# Walking a nanobody across a small helical domain

## The starting nanobody and how it sits

The target is an HTH cro/C1-type domain-containing protein from unclassified Sporosarcina, and the sequence used here may be only one domain of it. Domains of this family typically bind DNA.

Target sequence: MDIGKFLRQCRKDHGMKQEELAFALNINQSDVSKIERGEKYPALDIFRNWTVQTQAIDLGIAFLYGTEILNTLPDIINTMSTMVAGIIHLF

The binder is a nanobody, a single antibody domain that reaches its target mainly through three loops: CDR1, CDR2 and CDR3.

Starting binder sequence: EVQLVESGGGLVQAGGSLRLSCVASGIITDMYRLAWYRQPPGNERDWVATILGSFILYADSVKGRFTVSRDNAKNTLYLQMNSLEPEDTATYYCWDRNRNIWGQGTLVTVSS

The predicted pose of the binder on its target:
Amino acid sequence: MDIGKFLRQCRKDHGMKQEELAFALNINQSDVSKIERGEKYPALDIFRNWTVQTQAIDLGIAFLYGTEILNTLPDIINTMSTMVAGIIHLF
Amino acid sequence: EVQLVESGGGLVQAGGSLRLSCVASGIITDMYRLAWYRQPPGNERDWVATILGSFILYADSVKGRFTVSRDNAKNTLYLQMNSLEPEDTATYYCWDRNRNIWGQGTLVTVSS
Repeated sequence: MDIGKFLRQCRKDHGMKQEELAFALNINQSDVSKIERGEKYPALDIFRNWTVQTQAIDLGIAFLYGTEILNTLPDIINTMSTMVAGIIHLF
Repeated sequence: EVQLVESGGGLVQAGGSLRLSCVASGIITDMYRLAWYRQPPGNERDWVATILGSFILYADSVKGRFTVSRDNAKNTLYLQMNSLEPEDTATYYCWDRNRNIWGQGTLVTVSS
């Protein structure tokens, strides 16, 4: 399972350029490019913030911990539609 | 406005195959975050498969038997179901995660 390819797809699906994501993550664009090509592993905090910025926390959790969260994801999304944005960040 | 319509369900014998379709309508340019779910009669909804760009994730119970594909020209997501078992009997739903929109579902019944 290729973490770089996963993270690249999250960025592309969200419509962000590498430079935009680099700014949001507070890292340089070359690091984003290397991580996506698999030449560099992201630190855990970078991986987590990447999935936050690309609105893919659920997929990031499934990538790291397994797909069981996907069974409850629709219920989580429905509940979150009534919550503040900060709670979405925790997942 | 996006709408999702599933079709292709029916009655099939164990060991058989079916192909389900999920046709998306409206303004839809990101087929990358759709999923298949199923609800067995009298039970909770189960996750089946999720597509994220070129990545496709499958539940362990269907891995190797079910295949997701898409036809972007037709705005259609497919679920090819092979080697069907009675426990695959369920209403199958297509879900757009980003818009939190479900299709109406299509019933698949797998007989012994």

Residues are counted sequentially along each chain, not by an antibody numbering scheme. Every effect below rests on how a structure prediction model rates the interface, so structures and outcomes alike are computed, not measured.

In the starting model, CDR2 lies against the target's first helix and the nearby L59. The binder's F55 packs against the target's K5, F6 and Q9, while L52 touches F6 and L59. In CDR1, Y32 rests on the target's D13, and the R33 side chain hydrogen-bonds to the backbone of T54. CDR3 covers a different patch: W95 packs against the target's L73, P74 and I77, N100 also meets I77, and R97 forms a salt bridge with D58 and a hydrogen bond to the backbone of Q55.

Framework residues complete the contact. The binder's W47 packs on the target's T67, L70 and N71, Y37 and W102 meet P74, and R45 pairs with D75.

Each mutant below changes the best design so far, called the baseline. A mutation is carried forward only if its mutant is predicted to beat that baseline.

## The CDR2 loop

The first mutant carries G53R. G53 sits in CDR2 and only grazes the target's Q9 and D13. The mutant is predicted to bind about as well as the baseline, which stays unchanged. R53 hydrogen-bonds to D13 through its own backbone, and its side chain reaches the backbone of D13 and packs there. Meanwhile, the binder's F55 loses its packing on the target's F6, which may offset the gain.

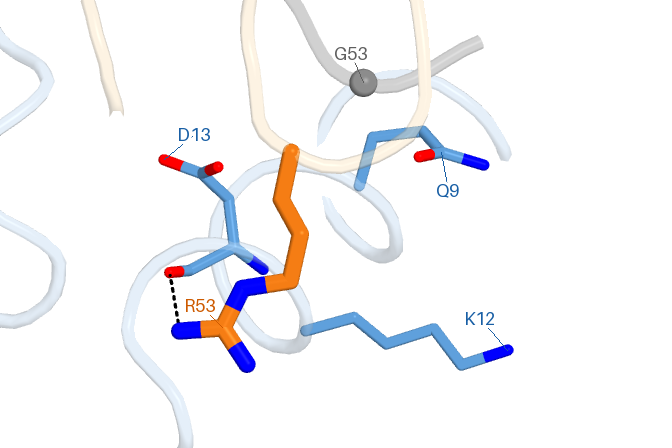
Close-up of G53R, with the old side chain in gray, the new one in orange and the target's Q9, K12 and D13 in blue. The close-ups each come from a single predicted structure, whose polar contacts are dashed; the text counts only contacts that most of the models share.

Two positions along, F55G removes the whole aromatic side chain that packs on the target's K5, F6 and Q9. This mutant is predicted to bind worse, and the baseline stands. The model does not settle on a reliable placement, so new contacts cannot be read. The likely reason is simple: glycine has no side chain to cover F6.

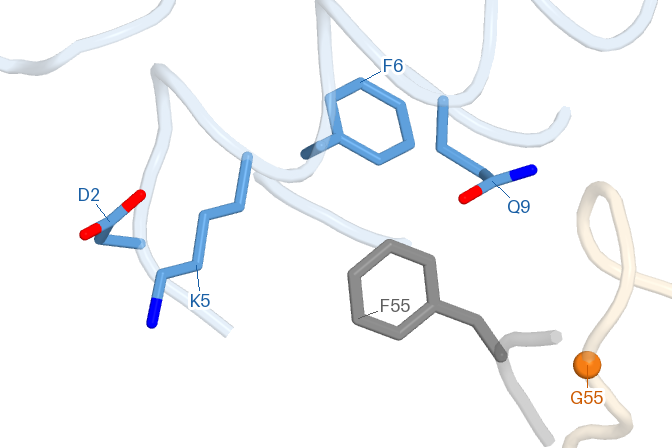
Close-up of F55G beside the target's D2, K5, F6 and Q9.

The next mutant combines T50W and S54E, both in CDR2. T50 lightly touches the target's L70, and S54 lightly touches Q9. Together the mutations are predicted to make binding worse, so neither is kept. The placement is again unreliable. Tryptophan adds bulk and glutamate adds negative charge in a region that includes the target's D13; either could plausibly hurt, but the pair cannot show which does.

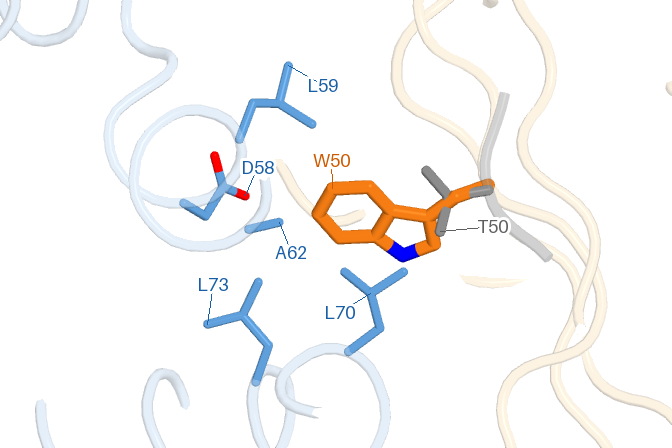
Close-up of T50W with the target's D58, L59, A62, L70 and L73.

## CDR1 beside CDR2

Y32T swaps a large aromatic residue in CDR1 for a small polar one, at the spot where Y32 packs on the target's D13. No clear change is predicted in binding, and the baseline keeps its tyrosine. T32 makes no lasting contact with the target, and the binder's R33 loses its hydrogen bond to the backbone of T54, while R45 now packs on the target's P74. The contact with D13 seems to contribute little by itself in this design.

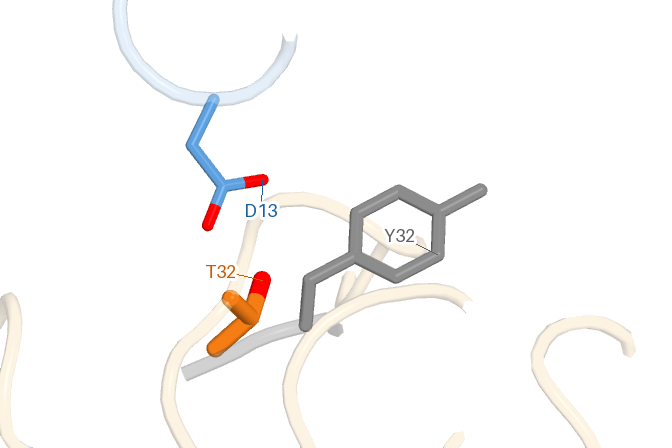
Close-up of Y32T at the target's D13.

In CDR2, L52V shortens a nonpolar side chain that packs on the target's F6 and L59. The mutant is predicted to bind about equally well, so leucine stays in the baseline. V52 keeps L59 but loses F6. Elsewhere, the binder's R33 gains a salt bridge with the target's D58, and R97 packs on I77. Valine is still nonpolar, which probably explains why it remains at ease beside L59.

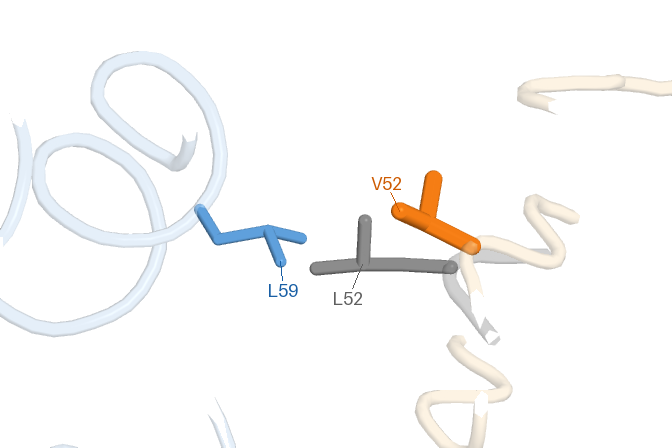
Close-up of L52V at the target's L59, with the old binder laid onto the new pose.

Now Y32N and F55G are made together. In the baseline, Y32 packs on the target's D13, and F55 on K5, F6 and Q9. The double mutant is predicted to bind worse, and the baseline does not move. Neither new residue has a placement reliable enough to interpret. F55G alone has the same direction of effect, so losing the phenylalanine ring may account for much of this result, but Y32N has not been tested alone.

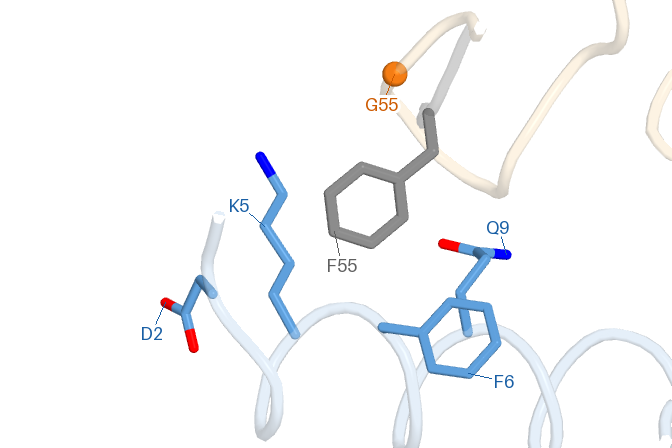
Close-up of F55G with the target's D2, K5, F6 and Q9, the variant laid onto the earlier design's pose.

F55R puts a long, positively charged side chain where F55 packs on the target's K5, F6 and Q9. Binding is predicted to be worse, and F55 remains. The model gives no dependable new contacts. Arginine has the length to reach this surface, but its charge is probably a poor match for the nonpolar F6 and for the like-charged K5.

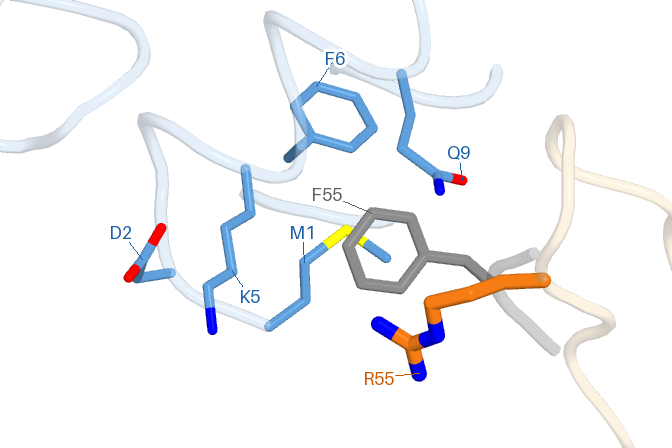
Close-up of F55R with the target's M1, D2, K5, F6 and Q9.

Back in CDR1, R33P replaces the arginine whose side chain hydrogen-bonds to the backbone of the target's T54. The mutant is predicted to bind worse, and the baseline retains R33. Its placement is too uncertain to show what P33 touches. Losing that one hydrogen bond may not be the whole story, since the Y32T mutant also lacks it without a clear predicted cost. Proline additionally removes the positive charge and stiffens the loop's backbone.

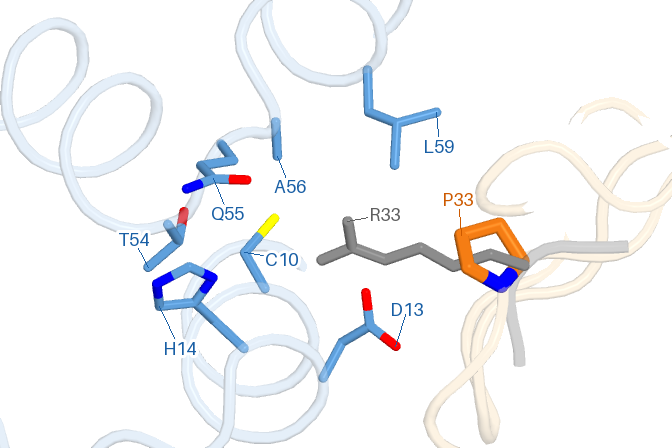
Close-up of R33P with the target's C10, D13, H14, T54, Q55, A56 and L59.

## The CDR3 loop beside I77

N100Q lengthens a polar side chain in CDR3 by one carbon. N100 packs on the target's I77. The prediction is essentially level with the baseline, which keeps asparagine. Q100 packs on I77 as well, and similar chemistry with the same contact fits the similar result.

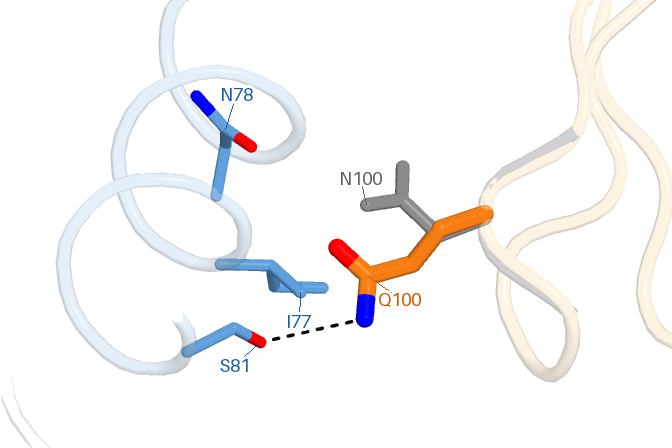
Close-up of N100Q with the target's I77, N78 and S81.

## CDR2 over F6 and L59

L52H returns to the CDR2 position that packs on the target's F6 and L59, this time with a polar aromatic ring. This mutant is predicted to bind better, and H52 enters the baseline. H52 still packs on L59 but no longer on F6. Around it, the binder's S54 gains hydrogen bonds to the target's D13 from both its backbone and its side chain, and F55 adds packing on C10. R33 loses its bond to the backbone of T54. The gain may come largely from these neighbors, as H52 itself touches less of the target than L52 did.

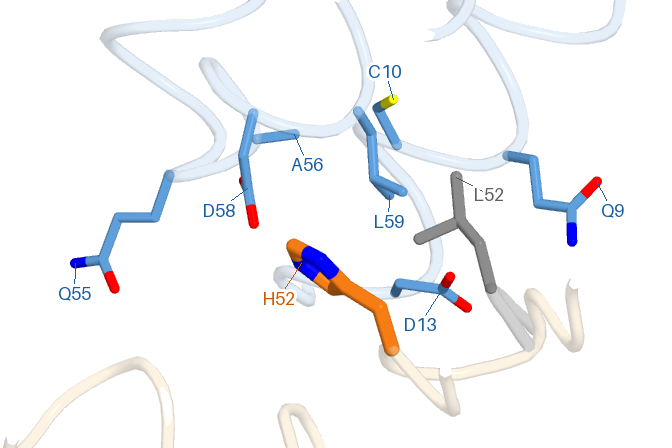
Close-up of L52H with the target's Q9, C10, D13, Q55, A56, D58 and L59.

On this new baseline F55 is more deeply engaged, packing on the target's M1, F6, Q9, C10 and L59. F55T replaces it with a small polar residue. The mutant is predicted to bind worse, so F55 stays. T55 hydrogen-bonds to the target's D13 through both backbone and side chain, but packs only on L59; the binder's R33 and H52 now pack on the target's Q55. These polar contacts apparently do not make up for the lost aromatic surface.

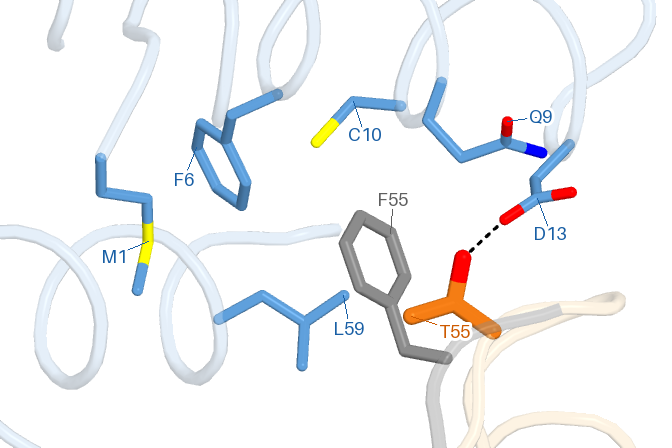
Close-up of F55T with the target's M1, F6, Q9, C10, D13 and L59.

F55V tests a nonpolar but smaller side chain against the same five target residues: M1, F6, Q9, C10 and L59. Here too binding is predicted to be worse, and the baseline is unchanged. V55 packs on L59 alone, and the binder's S54 loses a hydrogen bond to the target's Q9. Being nonpolar is evidently not enough; valine is probably too small to cover the patch.

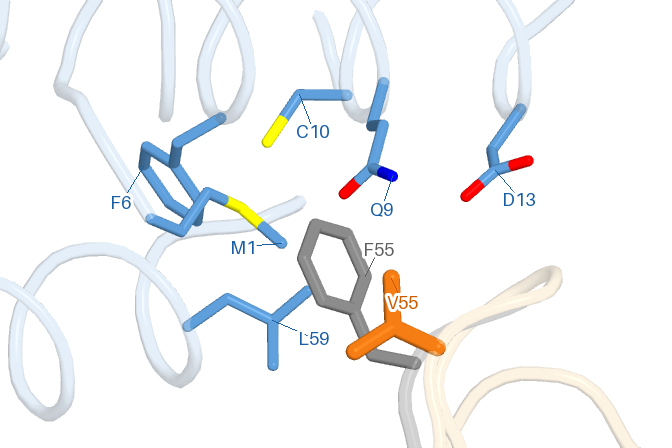
Close-up of F55V with the target's M1, F6, Q9, C10, D13 and L59.

## The CDR3 tip and the F55 patch

N100S shortens the CDR3 side chain that, in the current baseline, only brushes the target's I77 and N78. The mutant is predicted to bind better, and S100 is carried forward. Yet S100 merely skims I77, and no new contact appears. The contacts do not explain this improvement.

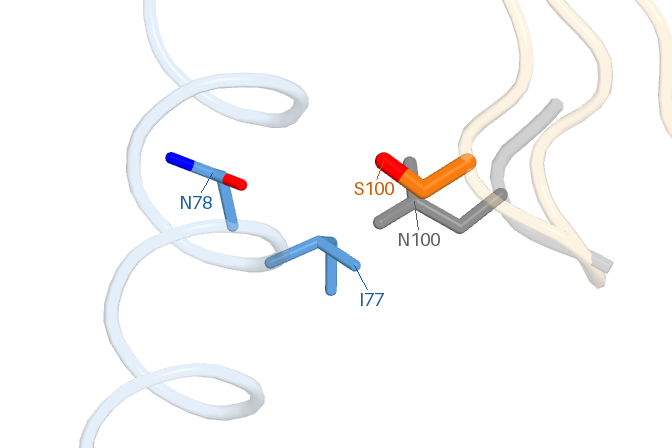
Close-up of N100S with the target's I77 and N78.

F55L is the closest nonpolar match in size tried so far at this position, where F55 packs on the target's M1, F6, Q9, C10 and L59. It is predicted to bind far worse, and phenylalanine remains in the baseline. The size of the drop is striking because L55 keeps every one of those contacts except C10. What leucine lacks is the flat aromatic ring, which is the likeliest reason, though the contact list alone would not foretell so large an effect.

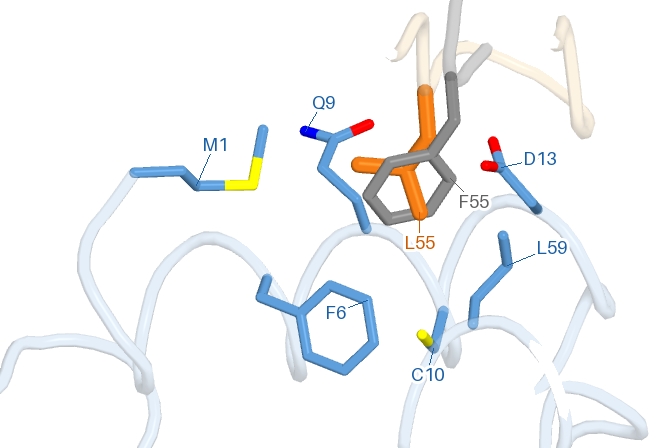
Close-up of F55L with the target's M1, F6, Q9, C10, D13 and L59.

Another double mutant joins Y32T and F55R. In this baseline Y32 makes only light contact with the target's D13 and H14, while F55 covers M1, F6, Q9, C10 and L59. The pair is predicted to bind far worse, and both original residues stay. T32 holds no steady contact; R55 still packs on M1, F6 and Q9, and the binder's L57 picks up L59. On the starting design, Y32T alone made no clear difference and F55R alone hurt, so the arginine is the likelier culprit, but the two are not separated on this baseline.

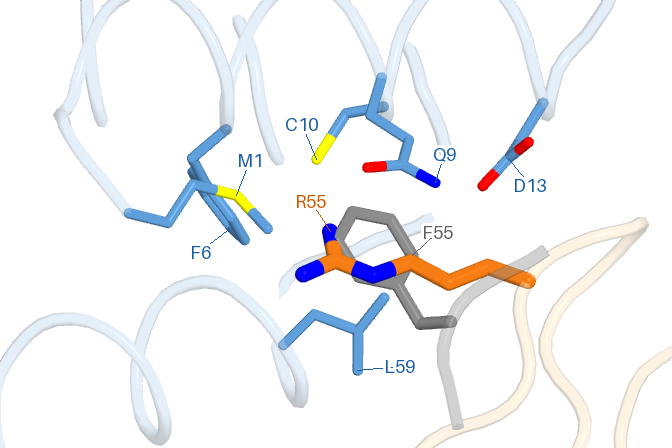
Close-up of F55R with the target's M1, F6, Q9, C10, D13 and L59.

## CDR3 around D58

R97K and N98Q change neighboring CDR3 residues together. R97 forms a salt bridge with the target's D58 and packs on I77, whereas N98 has no steady contact. The double mutant is predicted to bind better, so K97 and Q98 both join the baseline. K97 keeps the salt bridge, packs on D58, I77 and F91, and its side chain hydrogen-bonds to the backbone of F91. Q98 lightly touches the target's I88 and H89. The binder's R33 now packs on F91, and the S54 backbone bonds to Q9, while R33 and H52 each lose a hydrogen bond to the backbone of Q55. The added contacts near the target's C-terminal end may help, but this pair cannot divide the credit.

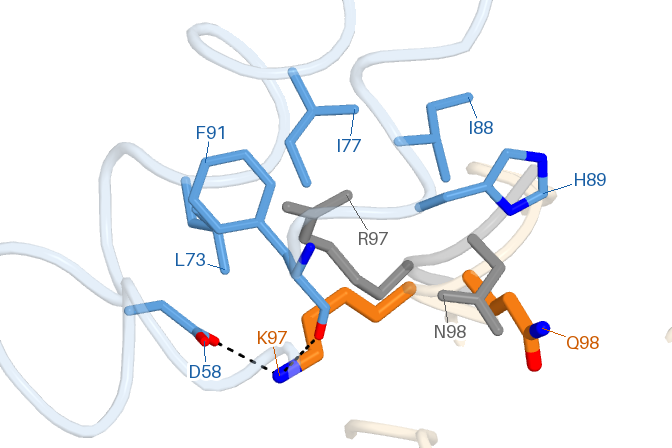
Close-up of R97K and N98Q with the target's D58, L73, I77, I88, H89 and F91.

K97R restores arginine at position 97 while leaving Q98 in place. K97 is the residue that pairs with the target's D58, packs on I77 and F91, and bonds to the backbone of F91. The mutant is predicted to bind far worse, and K97 stays. R97 still packs on D58 and keeps its salt bridge, but loses its contacts with I77 and F91, as does R33 with F91. Positive charge alone is therefore not sufficient; the lost contacts around F91 are a plausible reason. With Q98 present, lysine is clearly favored, though Q98's own contribution remains untested.

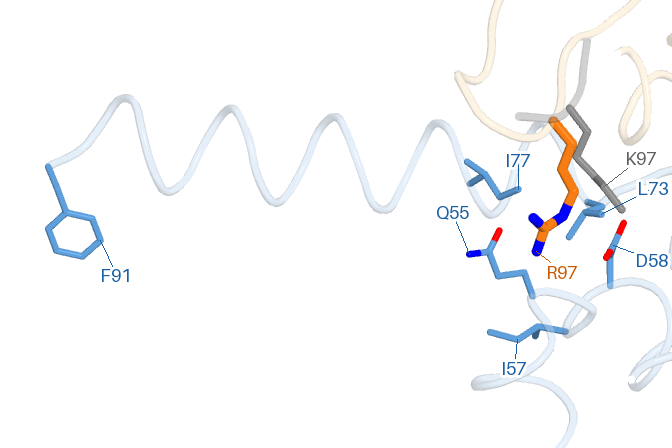
Close-up of K97R with the target's Q55, I57, D58, L73, I77 and F91.

## The final design

The overall best design carries L52H, R97K, N98Q and N100S, and is predicted to bind far better than the starting nanobody.

Final binder sequence: EVQLVESGGGLVQAGGSLRLSCVASGIITDMYRLAWYRQPPGNERDWVATIHGSFILYADSVKGRFTVSRDNAKNTLYLQMNSLEPEDTATYYCWDKQRSIWGQGTLVTVSS

The model places it confidently. F55 packs on the target's M1, F6, Q9, C10 and L59. S54 hydrogen-bonds to Q9 and D13 through both backbone and side chain, and K97 links D58 to F91. R33 now packs on the target's Q55 and F91 and hydrogen-bonds to Q55.

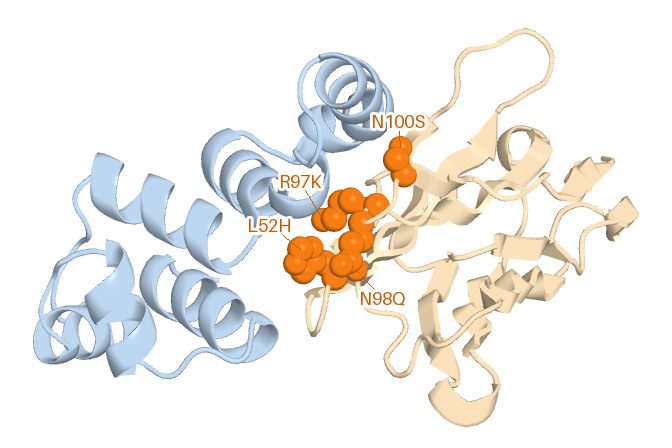
The whole final complex, with the target in pale blue, the binder in pale orange and the side chains that differ from the start as orange spheres.

## What this target wants from a binder

The clearest lesson concerns position 55. The predictions favor phenylalanine against the target's M1, F6, Q9, C10 and L59. Glycine, threonine, valine, leucine and arginine all fare worse there, alone or in a pair, so neither nonpolar character nor reach replaces the aromatic ring.

Position 97 favors lysine, at least with Q98 beside it: a positive charge for the target's D58 on a side chain that also engages I77 and F91. Arginine keeps the charge but not the full set of contacts.

Position 52 tolerates leucine or valine, but histidine is favored, perhaps because it accompanies better placement of S54 and F55. At position 100, serine is favored over asparagine for reasons the contacts do not reveal, while glutamine offered no clear gain on the starting design.

In CDR1, keep R33 rather than proline. Y32 appears more forgiving, since threonine alone made little difference on the starting design. Adding arginine at position 53 brought contacts with D13 but no clear predicted benefit. Tryptophan at 50 together with glutamate at 54 is best avoided, although which one does the harm is unresolved.

The binder's W47, W95, Y37 and W102 cover the target's nonpolar patch around L70, L73, P74 and I77 in the final model. They were never varied, so their importance is an inference from contacts alone. Preserving them is a sensible default, not a tested rule.